# Editing a nanobody against ribonuclease P protein component

The target is ribonuclease P protein component: MMRKRAEFLAARNGTRINGRTVRLEMRRRDPGEAGETPRVGFTVTRKIGGAVVRNRAKRRLREAVRLAAARDMRPLHDYVIISKPDVLTAPFSALCEDLRQVIARAHGRAARTGPEQTPGHRGQPSPKRSHG

The starting nanobody, numbered sequentially along the chain: EVQLVESGGGLVQPGGSLTLSCAASGFTFRIYAMAWYRQAPGKKRELVAGITDRGSTVYMDSVKGRFTISRDNAKNSVYLQMNSLRAEDTAVYYCAANWGDDDFEEDFMDYWGQGTLVTVSS

Modelled complex:
């Protein structure tokens, strides 16, 4: 579970994927950073609603990770899951599917571009390729 | 069902003015950033102007001082006032909506309208 603000900020500079119910920010940890296991952070903005609504959104996302998406997460990677408003109303199965798809797309994109192509180059989108 | 419906396009002479409107439904409009994009024949679609949920605005350089984006949360509408129109402003104009605080990257727009044609010709 990610808790440190610096880890959330570092993921913003990583691979970013826009899904239907969530946005994913993912990065591979640098050599020498501690910890091997995947780390997951959740961001639920105040725009979605009050504390009860935000806690419900976060609980739904944690459950979707636990039941569906965690098996697709890799060692040495940080994943920040940012809720979109549809997270509250989507069927749980759709939330799980969306989360798995954004993780798969993130790893596919990272494999094409390598670790040296950082988020500072977001204004230069990479070409899309099937099985690159 | 989300809908973004543009209106106000048409034929106008160089130097003229038009106001584009985009009516939104099916989502909580006030918490979305809104944008106008345009696509001229044979060119990539490009951001014209954007307005955040908090009212901050951005403009492409070639329209600064001529175009003004605004929003009315009570009417779930976003507007583009276009003044001093030039032939190069001829394009299909699209309304788009984005969740989040990020910049107005095309890939991050969640919803798109069908477009309204603006033709600037004498």
């Amino acid at each position: 579970m990610m808790r440190k603000r610096a880890e959330f900020l570092a993921a913003r500079n990583g691979t970013r994927i826009n899904g239907r119910t969530v946005r994913l920010e993912m990065r591979r940890r640098d050599p020498g950073e501690a910890g091997e296991t995947p780390r997951v952070g959740f961001t639920v903005t105040r725009k979605i609603g009050g504390a009860v609504v935000r806690n419900r959104a976060k609980r739904r996302l944690r459950e979707a990770v636990r039941l569906a998406a965690a098996r697709d997460m890799r060692p040495l990677h940080d994943y920040v899951i940012i809720s979109k408003p549809d997270v509250l109303t989507a069927p749980f199965s759709a939330l799980c599917e969306d989360l798995r798809q954004v993780i798969a797309r993130a790893h596919g994109r990272a494999a094409r571009t390598g670790p040296e192509q950082t988020p500072g180059h977001r204004g230069q989108p990479s070409p899309k390729r099937s099985h690159g | 069902e989300v809908q973004l419906v543009e209106s106000g396009g048409g034929l106008v002479q160089p130097g003229g003015s038009l106001t584009l409107s985009c009516a939104a439904s099916g989502f909580t409009f006030r918490i979305y950033a809104m944008a106008w994009y345009r696509q001229a024949p044979g060119k990539k679609r490009e951001l014209v102007a954007g307005i955040t949920d908090r009212g901050s605005t951005v403009y492409m350089d070639s329209v600064k001082g001529r175009f003004t984006i605004s929003r009315d949360n009570a009417k779930n509408s976003v507007y583009l006032q276009m003044n001093s129109l030039r032939a190069e402003d001829t394009a299909v104009y699209y309304c788009a909506a984005n969740w989040g605080d990020d910049d107005f990257e095309e890939d991050f727009m969640d919803y798109w309208g069908q477009g309204t044609l603006v033709t600037v010709s004498s």

All structures and outcomes here come from computation, and none is measured by experiment.

## Step 1: W99H

Compared with the starting design, W99H is predicted to be worse. Trp99, in the binder's CDR3, rests against target Lys47, Ile48, Lys84 and Pro85 and makes a backbone hydrogen bond to target Arg23. With histidine, no reliable pose emerges. The smaller, more polar ring probably covers this patch poorly.

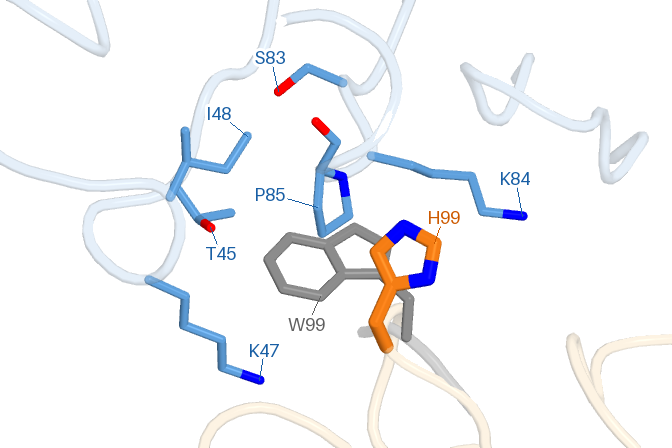
W99H overlaid on the earlier pose, with the old side chain gray, the new one orange and target residues, including Lys47, Ile48 and Pro85, blue. Only one of the repeated predictions is pictured each time, with dashes for its possible hydrogen bonds; some don't hold up in repeat predictions, and the text doesn't count them.

## Step 2: E105V

When E105V is modeled, the complex is destabilized. Glu105 in CDR3 has no consistent target partner, yet the valine variant cannot be placed with confidence. The contacts don't explain this, though losing negative charge near a basic target may matter.

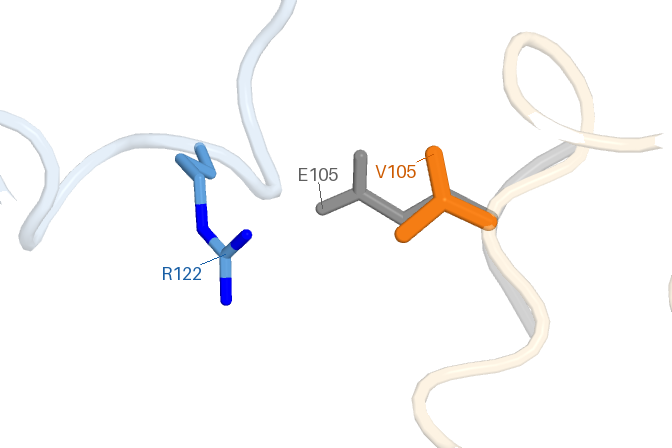
E105V overlaid on the earlier pose, with target Arg122.

## Step 3: D107F

D107F seems to hurt predicted binding. Asp107 in CDR3 only grazes target Asn18, and phenylalanine leaves the pose uncertain. A bulky hydrophobic ring may be a poor match for these polar surroundings.

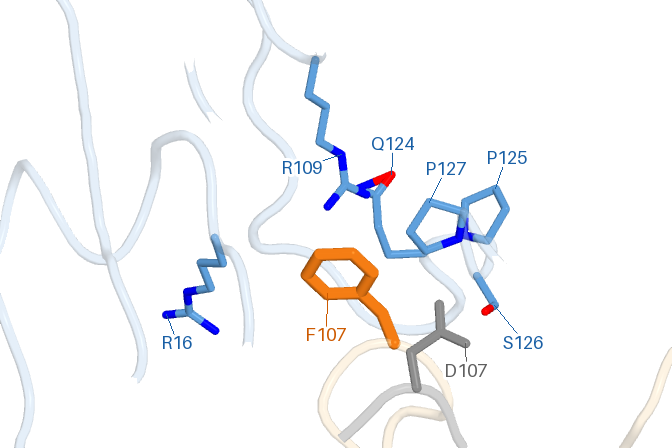
D107F with target Arg16, Arg109 and Gln124 through Pro127.

## Step 4: D101T

For D101T, the computed change in binding is a decrease. Asp101 in CDR3 forms a salt bridge with target Lys47. Neutral threonine cannot keep that charge pairing, which may be why the variant has no dependable pose.

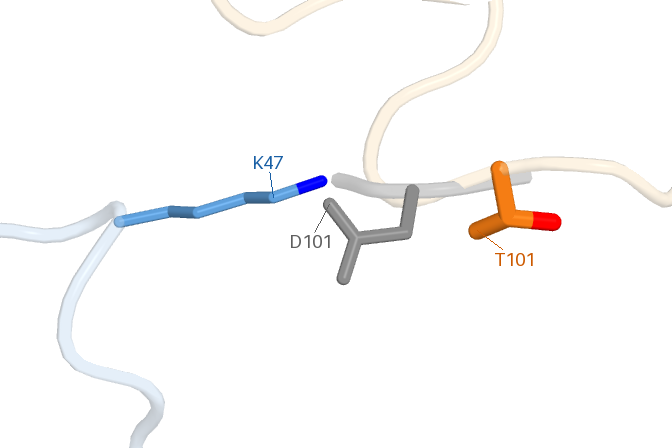
D101T with target Lys47.

## Step 5: W99D

There is reason to expect that W99D weakens binding. The binder gives up the ring that lies against target Lys47, Ile48, Lys84 and Pro85, and its placement becomes unclear. An acid might look attractive beside lysines, but this spot seems to need nonpolar contact, probably including their hydrocarbon stems.

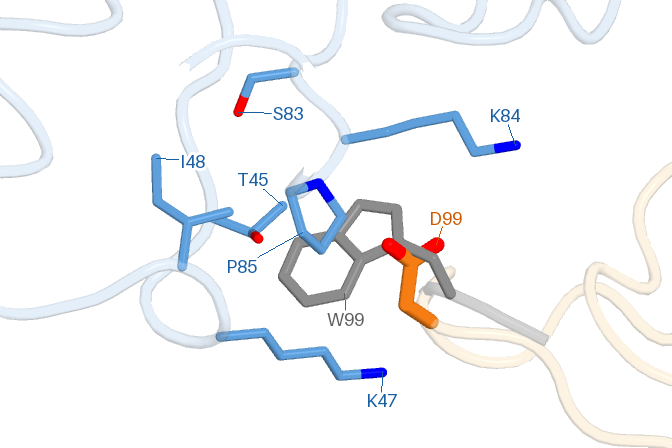
W99D with target Lys47, Ile48, Lys84 and Pro85.

## Step 6: F104W

The F104W variant's modeled engagement with the target intensifies. Phe104 in CDR3 has no lasting contact, and tryptophan merely brushes target Gln124. However, the pose moves and binder Trp99 gains a backbone hydrogen bond to target Lys47, so the benefit may be indirect. This variant becomes the current lead.

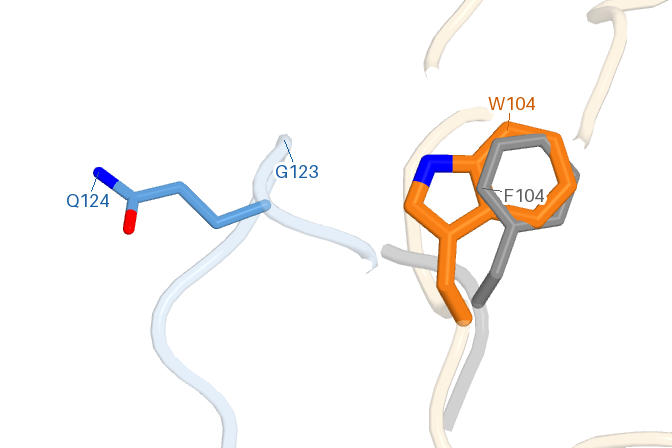
F104W with target Gly123 and Gln124, the old binder overlaid on the new pose.

## Step 7: W99V

Against the current lead, W99V is predicted to be worse. Binder Trp99 now sits against target Lys47, Lys84 and Pro85, with hydrogen bonds to Lys47 and the Ser83 backbone. Valine yields no trustworthy pose, which suggests that a hydrophobic side chain also needs enough reach here.

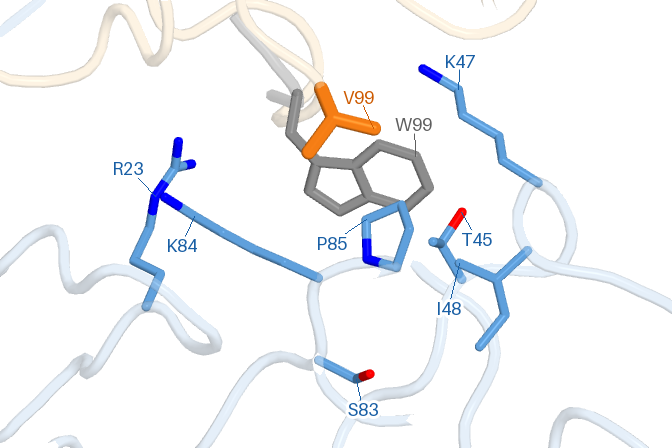
W99V with target Lys47, Ser83, Lys84 and Pro85.

## Step 8: W99F

Modeling W99F gives a more stable complex. Binder Phe99 loses tryptophan's hydrogen bonds to target Lys47 and Ser83, but keeps the packing against Lys47, Lys84 and Pro85 and adds Ile48. A well-fitted nonpolar ring apparently matters more than those bonds. W99F joins F104W in the current lead.

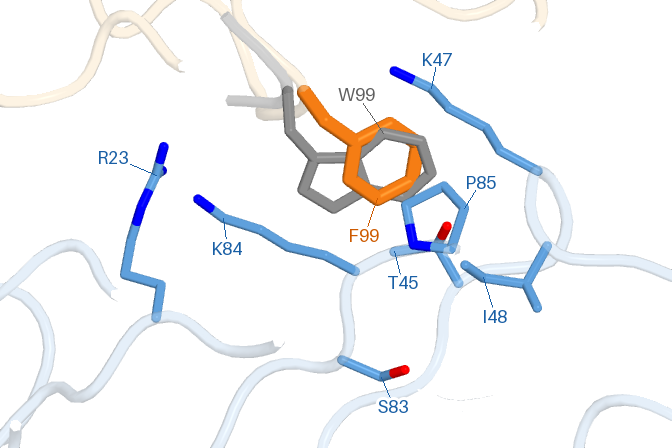
W99F with target Lys47, Ile48, Lys84 and Pro85.

## Step 9: Y32T

Y32T seems to hurt predicted binding badly. Tyr32 in CDR1 makes only light contact with target Pro85 at this stage, yet threonine leaves no convincing pose. Aromatic rings often sit well against proline, although so slight a contact hardly explains the size of the loss.

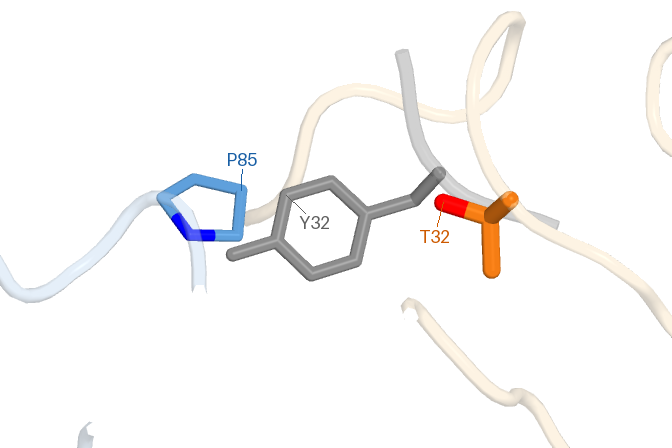
Y32T with target Pro85.

## Step 10: N98G

Computed binding increases with N98G. Asn98 in CDR3 hydrogen bonds to target Arg23, whereas glycine has no regular partner. The binder repositions, and its Phe108 gains packing against target Ile17 while losing a backbone hydrogen bond to Asn18. Glycine's flexibility may let the loop settle more comfortably. The current lead takes on N98G.

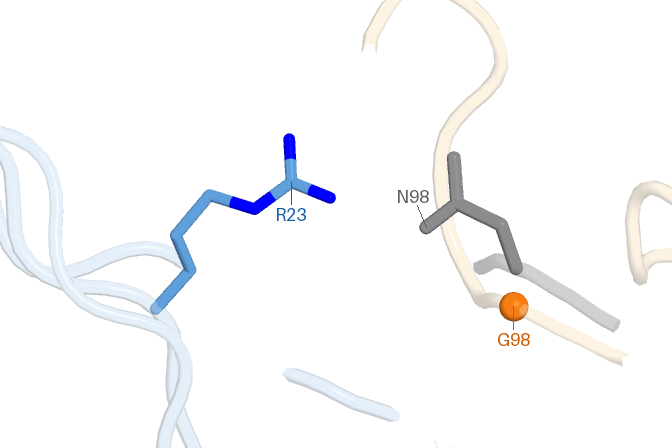
N98G with target Arg23.

## Step 11: D110E

D110E can be expected to make binding much weaker. Asp110 in CDR3 hydrogen bonds to target Asn18 and forms a salt bridge with Lys84. Glutamate keeps the charge, but the complex no longer has a clear arrangement. The extra methylene probably puts the carboxylate out of position for those partners.

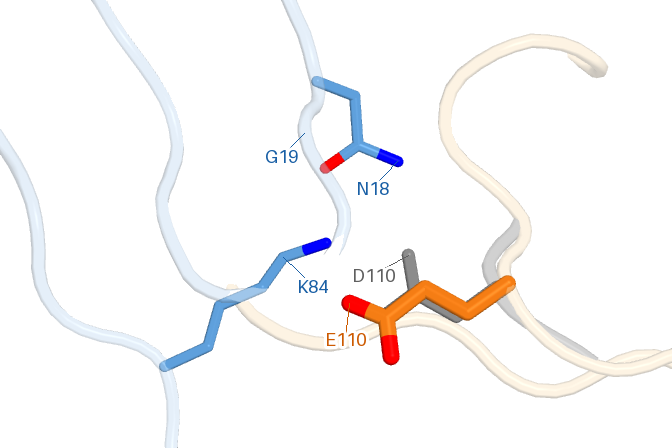
D110E overlaid on the earlier pose, with target Asn18, Gly19 and Lys84.

## Step 12: D101W

With D101W, predicted engagement with the target fades. Binder Asp101 by now only skims target Lys47, while tryptophan lies against target Arg23. The pose changes, however, and packing is lost between binder Asp53 and target Lys47, and between binder Phe108 and target Ile17. The new contact appears to cost more than it brings.

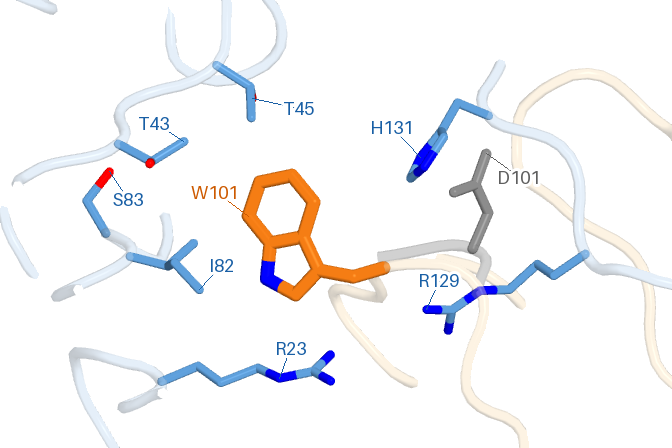
D101W with target Arg23, Thr45 and Ile82, the old binder overlaid on the new pose.

## Step 13: D53L

D53L comes out worse than the current lead in the prediction. Asp53 in CDR2 both presses against target Lys47 and forms a salt bridge with it. Leucine scarcely reaches that lysine in an altered pose, so the charge pairing is probably what makes this position useful.

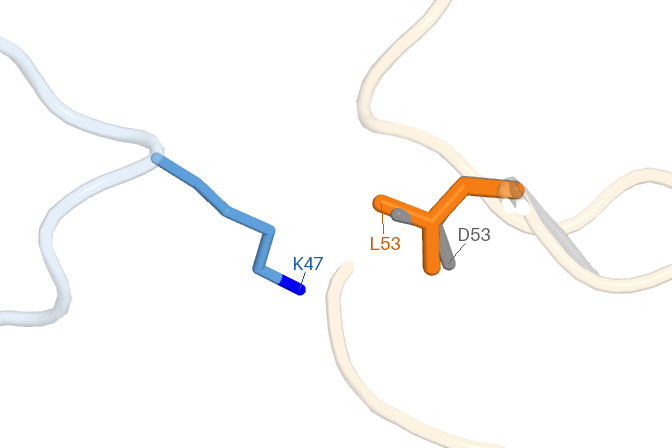
D53L with target Lys47, the old binder overlaid on the new pose.

## Step 14: R54G

When R54G is modeled, the stability of the complex is about the same. The pose moves, but neither arginine nor glycine at this CDR2 position holds a target contact, which plausibly explains the tolerance. The edit is not carried forward.

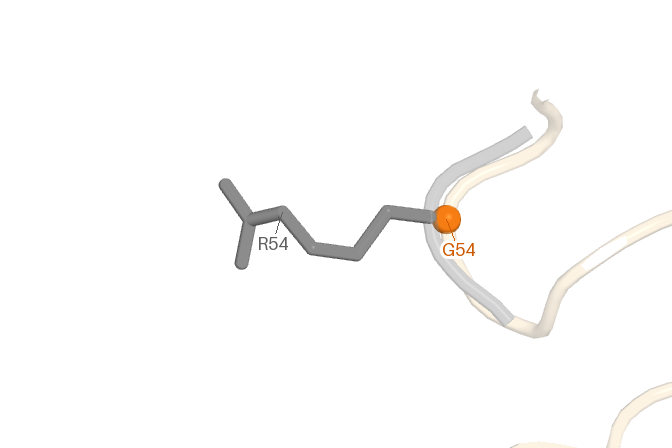
R54G, with no target residue close enough to be drawn.

## Step 15: D110I

D110I looks very damaging to predicted binding. Isoleucine can reproduce neither binder Asp110's hydrogen bond to target Asn18 nor its salt bridge with Lys84, and no credible pose results. Together with D110E, this suggests that both chemistry and length matter here.

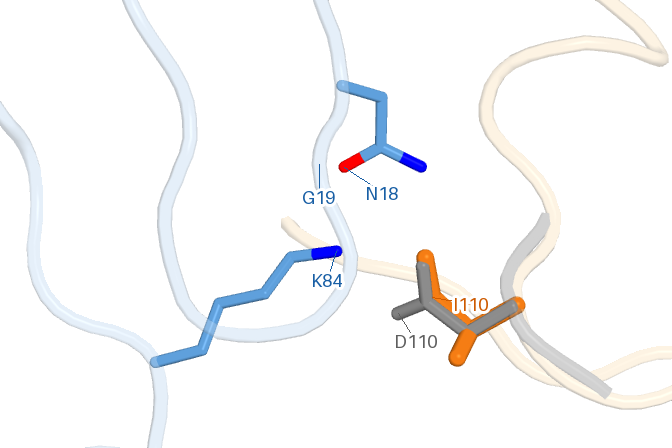
D110I overlaid on the earlier pose, with target Asn18, Gly19 and Lys84.

## Step 16: I31L

For I31L, computed binding goes down. Both isoleucine and leucine at this CDR1 position lean on target Lys47, and in the shifted pose binder Asp107 even gains a salt bridge with target Arg109. The contacts don't account for the decline, although isoleucine's branching may simply fit better.

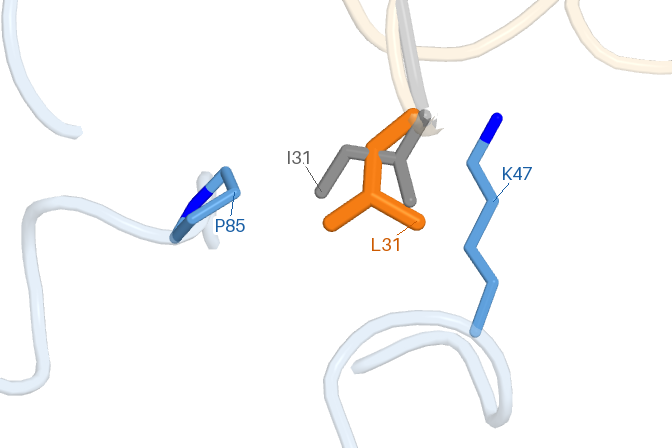
I31L with target Lys47 and Pro85, the old binder overlaid on the new pose.

## Step 17: Y32K

There is reason to expect far weaker binding from Y32K. In the current lead, Tyr32 rests on target Pro85, and with lysine the binder's placement is unresolved. Losing the ring is the likely common factor with Y32T, and positive charge near target Lys47 may add a penalty.

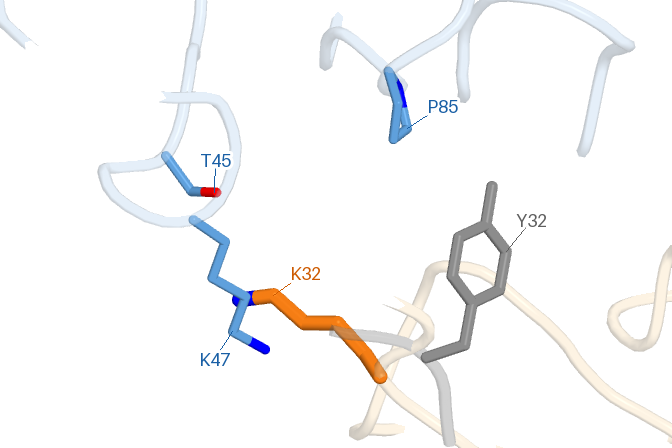
Y32K overlaid on the earlier pose, with target Thr45, Lys47 and Pro85.

## Step 18: D101E

The D101E variant's predicted engagement remains roughly steady. Binder Asp101 has a glancing contact with target Lys47, and glutamate has similarly faint ones with target Arg12 and Arg23. Given the threonine and tryptophan results, charge may count for more than an exact partner here. The current lead keeps Asp101.

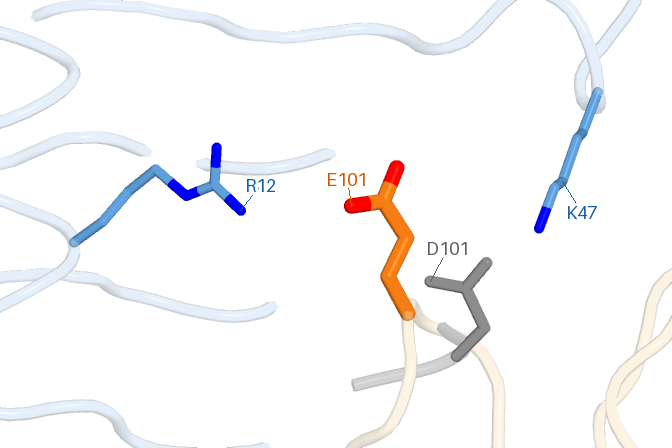
D101E with target Arg12 and Lys47.

## The final design: N98G, W99F and F104W

The best design overall carries N98G, W99F and F104W: EVQLVESGGGLVQPGGSLTLSCAASGFTFRIYAMAWYRQAPGKKRELVAGITDRGSTVYMDSVKGRFTISRDNAKNSVYLQMNSLRAEDTAVYYCAAGFGDDDWEEDFMDYWGQGTLVTVSS

It is predicted to be far better than the starting nanobody, with moderate confidence in the modeled interface.

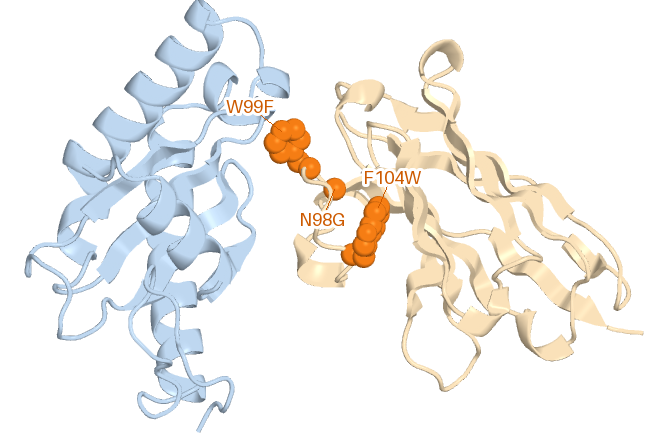
The whole final complex, with the target pale blue, the binder pale orange and the changes N98G, W99F and F104W as orange spheres.

## What this target wants from a binder

The predictions favor aromatic packing with acidic residues around it. At binder position 99, phenylalanine does best against target Ile48, Lys84 and Pro85, followed by tryptophan. They also favor keeping binder Tyr32 on target Pro85 and binder Ile31 on target Lys47. Glycine at 98 and tryptophan at 104 seem to help indirectly, through how the binder sits.

Among the binder's acids, Asp110 looks the most demanding, pairing with target Asn18 and Lys84 in a way that even glutamate fails to match. Binder Asp53 supplies a salt bridge to target Lys47, while position 101 accepts either acid. In the final model, binder Asp103 also pairs with target Arg16 and Arg23, and binder Phe108 covers target Arg16, Ile17, Asn18 and Arg23, but no step tests those positions.

The predictions argue against small or polar replacements at binder position 99, against losing the ring at 32, and against trading the acids at 53, 101, 105, 107 or 110 for uncharged side chains, even where their direct contacts look slight.